# Shaping a minibinder against a putative thioesterase from Methylophaga

The target is a putative thioesterase domain-containing protein from an unclassified Methylophaga, possibly just one domain of it. The site spans a stretch of strands bearing E31, T98, T125 and E127, the loop around P102, and a helix bearing E105 and I106.

Target sequence: MNLEHELAYIQQHIPITANLGVEIKSFDGNEIIITAPLEENKNLHGTAFGGSQAAIGILTGWALIYLKLKQLGIANDLVIQKSEYDFKKPVTADFTYTCAFPSTEILEAFIQTLKEKGKSRISITAEVESEKGICGVHQGLYVVFLKEK

Starting binder, a helical protein of 92 residues: SEEEERLAALKKIVSHYRRRLMSFGASMEESDDPDAIEDRARIKRAVELQFQFGETGDRGAIEQIRQVAAQVKMPALQRLFQEMFAALDAAQ

This is the structural model for those sequences.
Amino acid sequence: MNLEHELAYIQQHIPITANLGVEIKSFDGNEIIITAPLEENKNLHGTAFGGSQAAIGILTGWALIYLKLKQLGIANDLVIQKSEYDFKKPVTADFTYTCAFPSTEILEAFIQTLKEKGKSRISITAEVESEKGICGVHQGLYVVFLKEK
Amino acid sequence: SEEEERLAALKKIVSHYRRRLMSFGASMEESDDPDAIEDRARIKRAVELQFQFGETGDRGAIEQIRQVAAQVKMPALQRLFQEMFAALDAAQ
């Protein structure tokens, strides 16, 4: 999987994601790491804007599920139903989001439900890290609809 | 140093499983299953100890997580904790 090509495709079809300045550092089928620059996401105080932090949190969990379902060849529509972001510390440098599927059992049940009922939900937690450690936590409830070819 | 590298490796393992545990807990938030309700509380305690270990490097926190994990009732959650401890043991 070419992560630069996947990001370019996402940015082409979801144009606002290009403005966040993110890069997909890695995706191994179970975990994704996304990096974000402070410079493009500064607030009036020179730290990371809260709106950017929450948006990239949504994007990170979304991208984990998107790339996984693409890897499995499952045509789908993917949206977020609920998003919560806990701001723990100011972000004063470039920052990194990491998230993973919670377990094989939960992932397999999510996929099975999607195939059987045409709709499934999964909760994903992303942590935000910068020079001072963990700066925030995003929790997203995502909904996926199975798509006809 | 070698000890600093070993501690950093342990912290990475704990962080990886902390994220998965938080997502696991969130997946059970709507459940009425008594075991899931009790195990959500165990996840919250384990996550607190995992943050504590990340901040302090105190391996005592890992032992407290083992005590919490021993009380877990849901088989899928038991397997997740077992996976974490296997990784921690291999890294020491």

The binder meets the site mainly through helix 1, with further contacts from helices 2 and 4. Each design below is compared with the parent, meaning the best design up to that point. All structures and outcomes here come from computation, and none has been checked by experiment.

## E55D

What happens when the binder's E55, in helix 2, is shortened to aspartate? Predicted affinity is essentially unchanged. E55 forms a salt bridge with the target's K89, whereas D55 has no lasting contact, so that bridge appears to contribute little. The parent keeps E55.

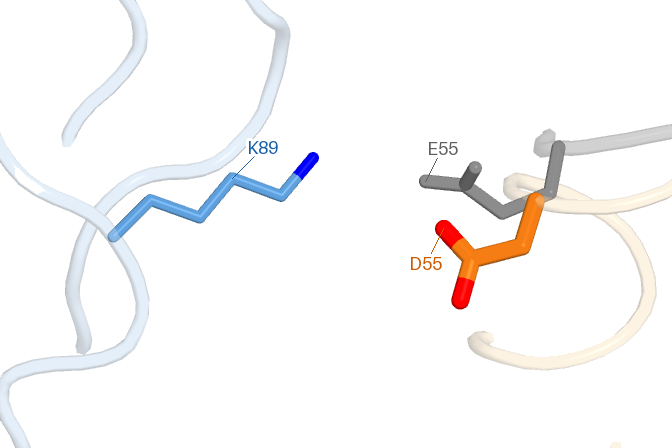
E55D beside the target's K89, with the old side chain in gray, the new one in orange and target residues in blue. Each close-up shows one of several predicted models, with close polar atoms joined by dashes; the text goes by what most predictions agree on, which may be fewer bonds.

## S15Y and S27I

How does helix 1 respond to larger side chains at the binder's S15 and S27? The pair is strongly disfavored by the calculation. In the parent, S15 only grazes the target's E127, and S27 lies lightly against I106 and S123. The new design cannot be placed on the target with confidence, so neither substitution can be singled out, and both are dropped.

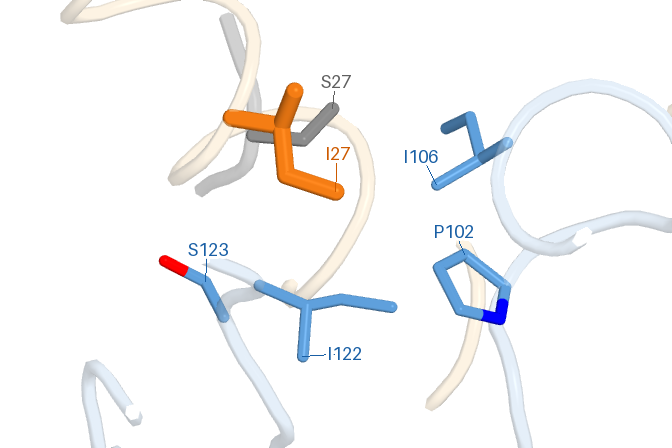
S27I with the target's P102, I106, I122 and S123.

## S23G

What follows from removing the side chain of the binder's S23, in helix 1? The modelled interface improves. Serine rests against the target's P102 and hydrogen-bonds to T125, including its backbone, while glycine makes just a hydrogen bond from its own backbone to T125. Glycine usually costs helix stability, but here it may let the helix settle closer to the target. S23G joins the parent.

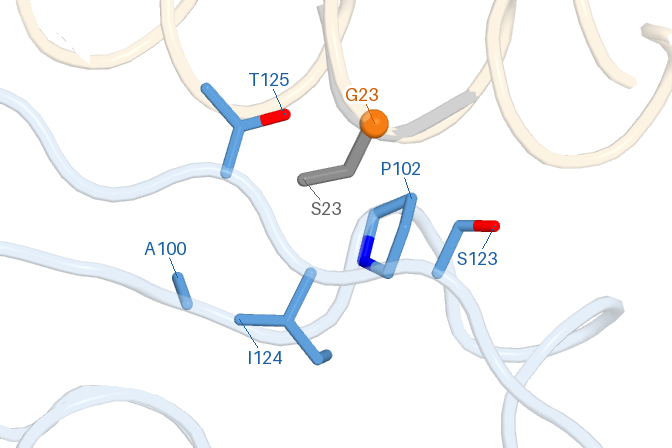
S23G with the target's A100, P102, S123, I124 and T125.

## R19S and E55Q

What if the binder's R19 and E55 both become neutral? Predicted affinity falls sharply. R19 forms salt bridges with the target's E31 and E127 and lies against T98 and E127. S19 still touches E127 and hydrogen-bonds to the T125 backbone, but the bridges are gone, and Q55 lets go of K89.

New contacts from the binder's S15 to E127 and from its R20 to A100 do not compensate. Since E55D gave up the K89 bridge harmlessly, R19S is the likelier cause, though it is not tested alone. Neither substitution is kept.

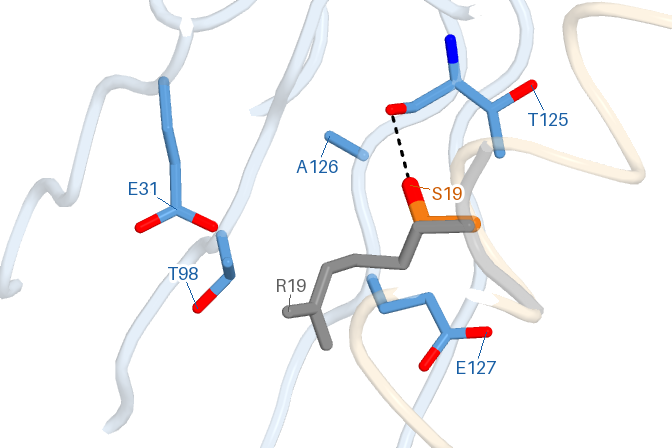
R19S with the target's E31, T98, T125, A126 and E127.

## R18W

How does tryptophan fare in place of the binder's R18, in helix 1? It is computed to be highly unfavorable. Arginine forms a salt bridge with the target's E127, and with tryptophan the model finds no reliable binding arrangement. Lost charge, added bulk or both could be responsible. R18 stays.

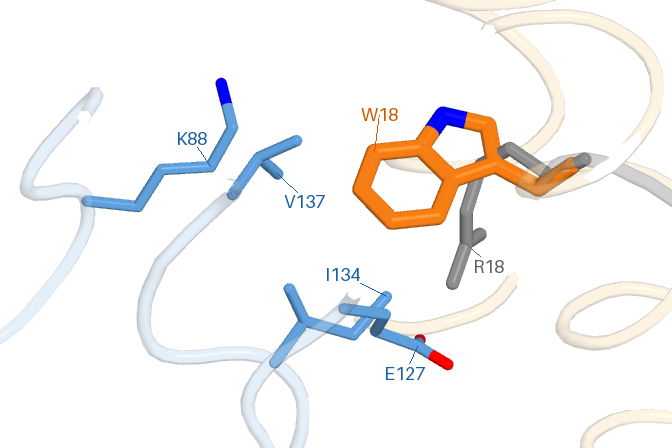
R18W with the target's K88, E127, I134 and V137.

## S27N

What does asparagine do at the binder's position 27? Predicted affinity rises. Where serine only brushes the target's I106 and S123, asparagine packs against both and hydrogen-bonds to the S123 backbone. Its amide seems to supply both reach and a polar partner for the strand. The isoleucine tried earlier cannot make that bond, although its result is entangled with S15Y. S27N is carried forward.

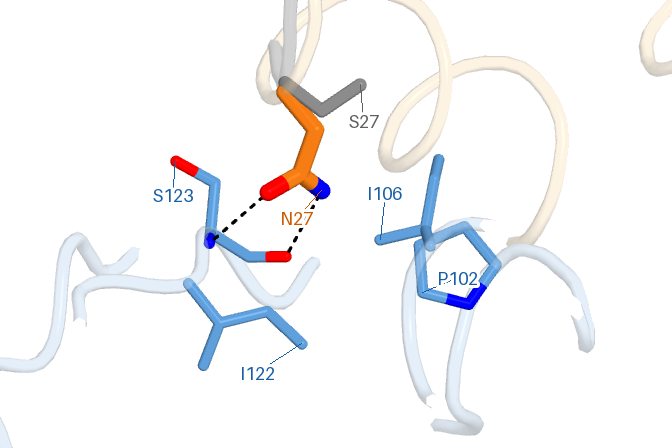
S27N with the target's P102, I106, I122 and S123.

## R20V

What comes of putting valine at the binder's R20, in helix 1? The modelled interface deteriorates badly. Arginine lies against the target's P102 and hydrogen-bonds to its backbone, while the short, nonpolar valine scarcely reaches it. The binder's H16, F24 and A76 also lose contacts with E31, S103 and E105, respectively, suggesting that R20 helps seat the whole binder. The parent keeps R20.

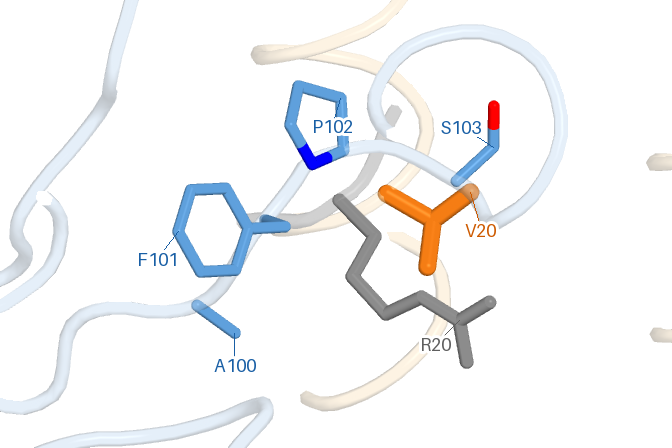
R20V with the target's A100, F101, P102 and S103.

## Q92N

Does it matter whether the binder ends in glutamine or asparagine? The calculation shows no real preference. Neither residue makes a persistent contact with the target from this terminal loop, so the parent is left as it is.

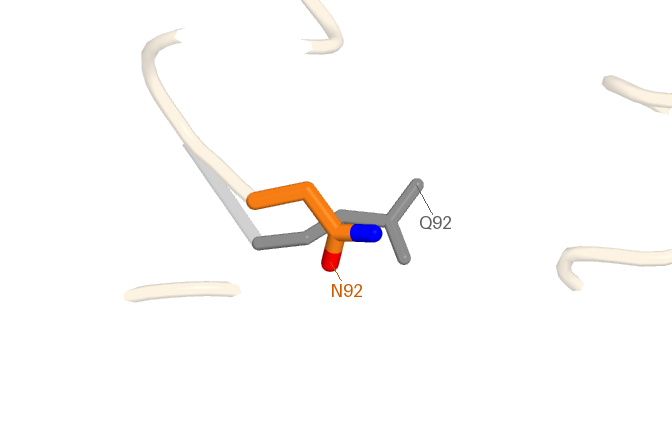
Q92N, with no target residue close enough to be drawn.

## A26K and F51Y

What is the effect of lysine at the binder's A26, in helix 1, together with tyrosine at F51, in helix 2? The combination is favored by the calculation. A26 hardly reaches the target's S123 and Q139, but K26 lies along both and forms a salt bridge with E84. F51 rests against K88 in the parent, whereas Y51 packs against I134 and hydrogen-bonds to E127. The binder's R20 also gains contact with A100.

Each new side chain offers a polar group to a target glutamate, and the credit cannot be divided between them. Both enter the parent.

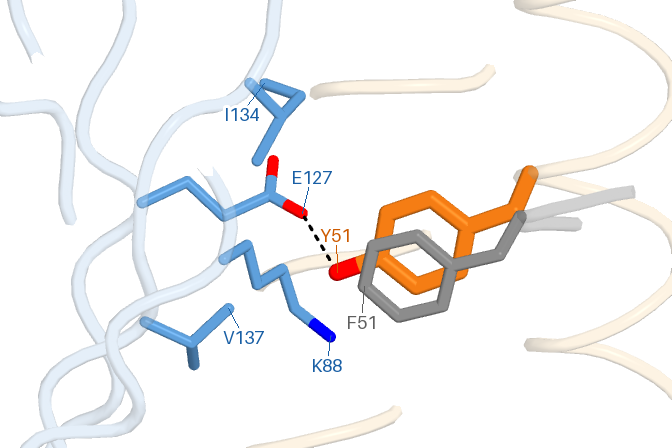
F51Y with the target's K88, E127, I134 and V137.

## Y51I

What happens when the binder's Y51 becomes isoleucine? Predicted affinity falls. Tyrosine's hydrogen bond to the target's E127 and its packing against I134 disappear, with no steady contact in their place, and the binder's K26 loses its bridge to E84. Isoleucine is probably too short to span the gap, and it has no hydroxyl. Y51 is retained.

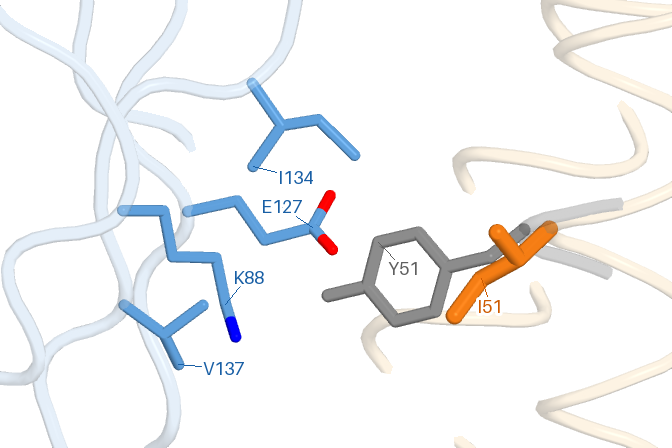
Y51I with the target's K88, E127, I134 and V137.

## R20Y

How does tyrosine compare with arginine at the binder's position 20? It is strongly disfavored by the calculation. Y20 still touches the target's A100 and hydrogen-bonds to N30, but it gives up arginine's hold on P102 and its backbone. The binder's H16 and R19 both lose E31, although E55 regains K89. The rigid ring may shift helix 1 out of position. R20 remains.

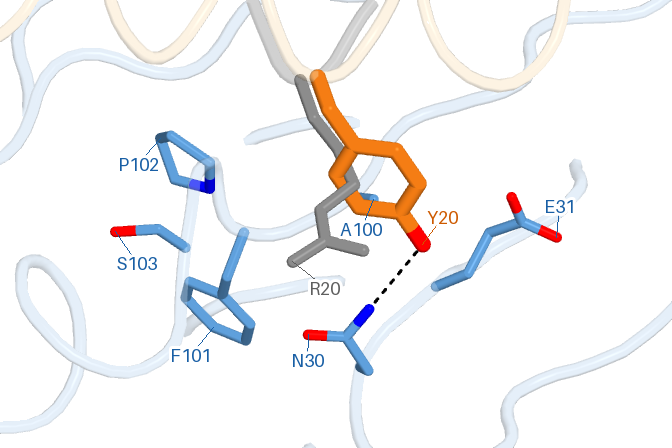
R20Y with the target's N30, E31, A100, F101, P102 and S103.

## M22V

What does valine do in place of the binder's M22, in helix 1? The modelled interface deteriorates. Methionine lies across the target's T125 and E127, while valine reaches only T125. The binder also loses the bridges from R19 to E31 and from K26 to E84, and R20's contact with A100. A longer, flexible side chain seems to fit this strand surface better, and M22 stays.

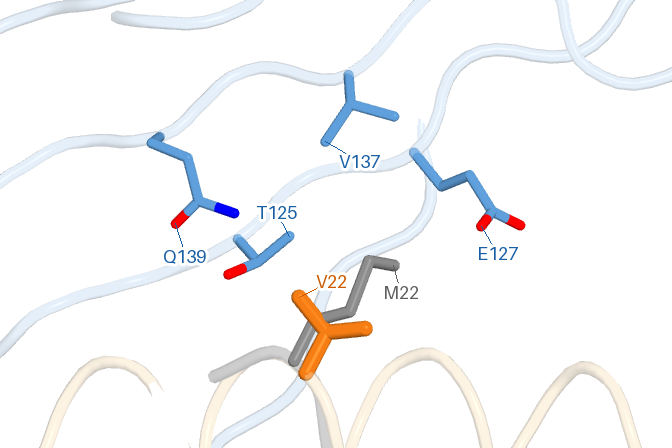
M22V with the target's T125, E127, V137 and Q139.

## R20K

And what of lysine at the binder's position 20? Predicted affinity holds about level. Arginine touches the target's A100 and P102 and hydrogen-bonds to the P102 backbone. Lysine keeps the packing against P102 and bonds to the F101 backbone instead. Unlike valine and tyrosine, it shares arginine's long, flexible stem and positive tip, which are probably what suits this loop. With nothing gained, the parent keeps R20.

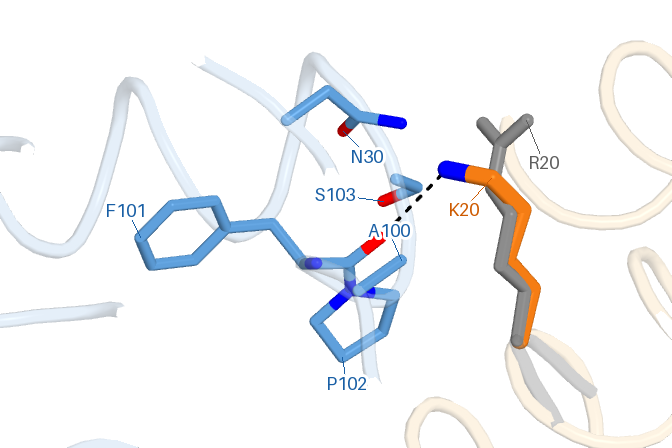
R20K with the target's N30, A100, F101, P102 and S103.

## R20H and M22F

How do rings at both R20 and M22 affect the binder? The pair is computed to be very unfavorable. H20 loses the target's A100, but still packs against P102 and hydrogen-bonds to the backbone of F101 and P102. F22 keeps methionine's contact with T125 but not with E127. The binder's H16 also loses E31, and its K26 loses E84 and S123.

Either ring could be responsible, and bonding to the loop backbone is evidently not enough to rescue this design. Both substitutions are discarded.

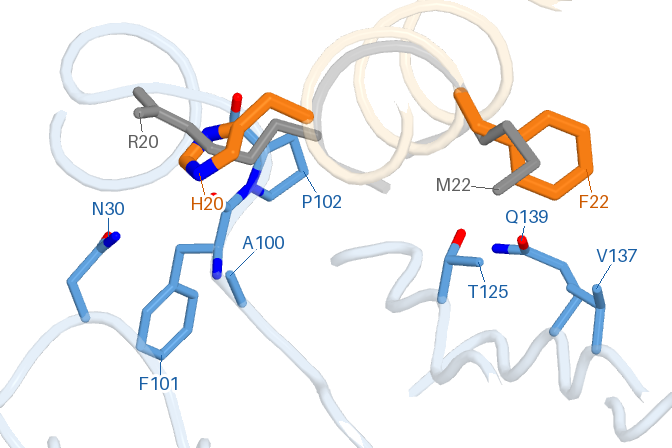
R20H and M22F with the target's N30, A100, F101, P102, T125, V137 and Q139.

## H16Q and R19A

What results from glutamine at the binder's H16 and alanine at R19, a helical turn apart? Predicted affinity drops. Q16 only grazes the target's E31, to which histidine hydrogen-bonds. A19 still touches E127 but lacks arginine's salt bridges to E31 and E127 and its contact with T98.

The binder's S15 and R18 gain contacts with E127, while its K26 slips from S123 and Y51 from I134. The result fits a role for positive charge at position 19, but H16Q may contribute too. Neither is adopted.

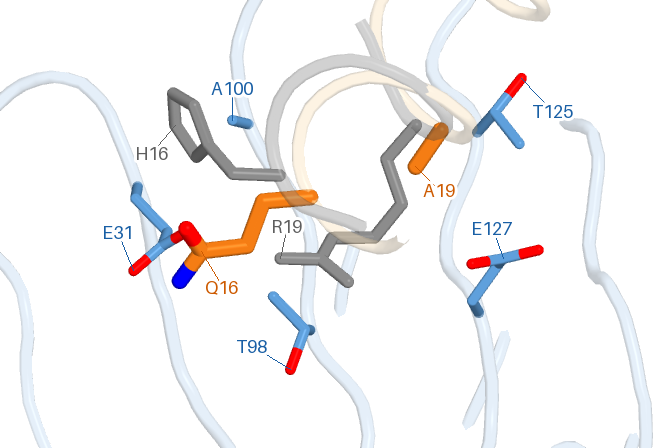
H16Q and R19A with the target's E31, T98, A100, T125 and E127.

## S15N and A76G

What changes with asparagine at the binder's S15 and glycine at A76, in helix 4? The modelled interface is about as good as before. N15, like serine, only skims the target's E127, and G76 gives up most of alanine's contact with E105. The binder's R20 and F24 lose A100 and S103, respectively. These contacts seem to be minor, unless the substitutions offset each other. The parent stands.

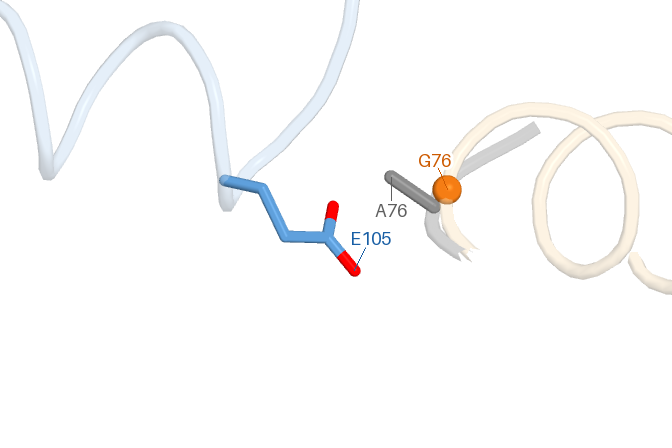
A76G beside the target's E105.

## F24M

How does methionine perform at the binder's F24, in helix 1? It is disfavored by the calculation. Phenylalanine packs against the target's S103 and I106, but methionine holds only I106. Contacts from the binder's R20 to A100, K26 to S123 and M28 to I106 also vanish. The broad ring probably fills the space between the target's loop and helix better than a thin chain does. F24 is kept.

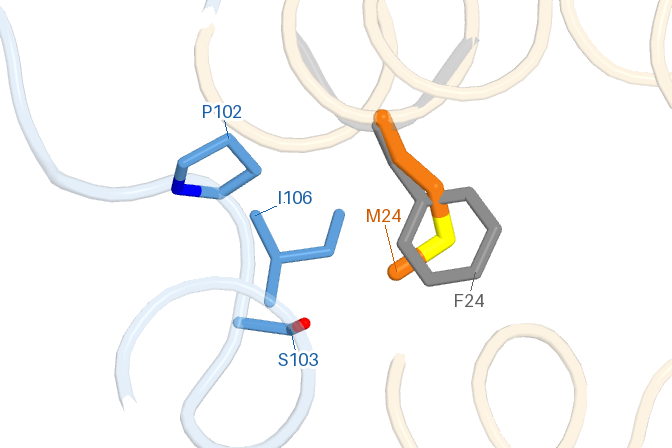
F24M with the target's P102, S103 and I106.

## G23L

What happens with leucine at the binder's G23? The modelled interface deteriorates severely. In the parent, glycine makes only faint contact with the target's P102, S123 and T125, and with leucine no trustworthy complex emerges. Together with the gain from S23G, this suggests that there is very little room here. G23 stays.

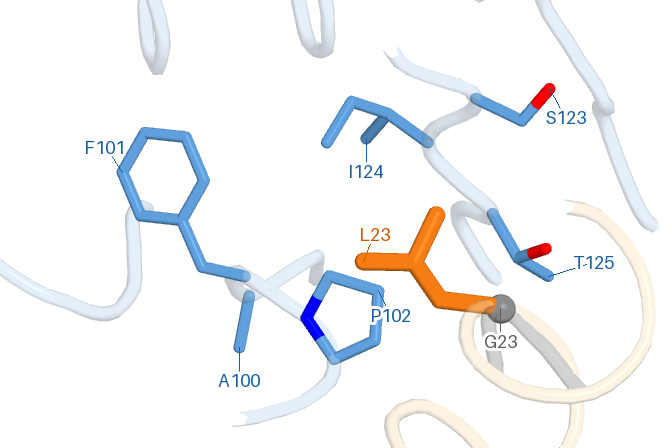
G23L laid onto the parent's pose, with the target's A100, F101, P102, S123, I124 and T125.

## The resulting design

The best design carries S23G, A26K, S27N and F51Y. The calculation favors it strongly over the starting binder, and its interface is modelled with confidence.

Final binder: SEEEERLAALKKIVSHYRRRLMGFGKNMEESDDPDAIEDRARIKRAVELQYQFGETGDRGAIEQIRQVAAQVKMPALQRLFQEMFAALDAAQ

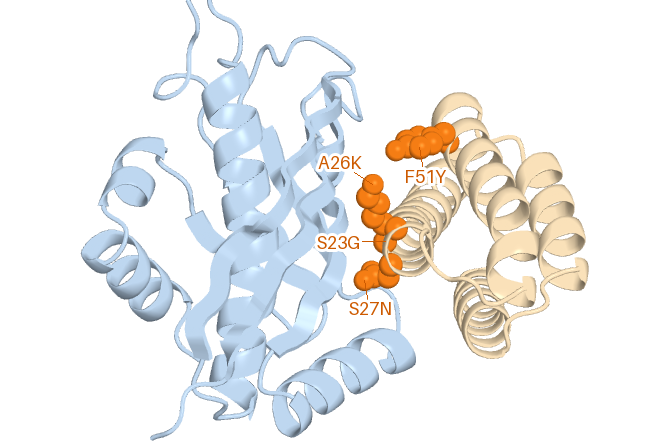
The whole final complex, with the target in pale blue, the binder in pale orange and the side chains that differ from the start as orange spheres.

## What this target wants from a binder

The predictions favor a binder whose helix 1 carries the interface and meets the target's glutamates with positive side chains. R18 pairs with E127, R19 with E31 and E127, and K26 with E84, though R19 and K26 are only tested alongside other substitutions. Position 20 suits arginine or lysine, reaching the backbone of the loop around the target's P102.

Shape matters as much as charge. The calculation prefers glycine at the binder's position 23, methionine across the target's T125 and E127 at 22, phenylalanine against S103 and I106 at 24, and asparagine bonding to the S123 backbone at 27. From helix 2, tyrosine at 51 reaches both E127 and I134. The binder's positions 55 and 92, and probably 15 and 76, tolerate the conservative changes tried.

The predictions argue against bulk at position 23, tryptophan at 18, valine or tyrosine at 20, removing the charge at 19, and smaller side chains at 22, 24 or 51. Several of these changes also disturb contacts elsewhere, so each substitution is best judged by the whole modelled interface.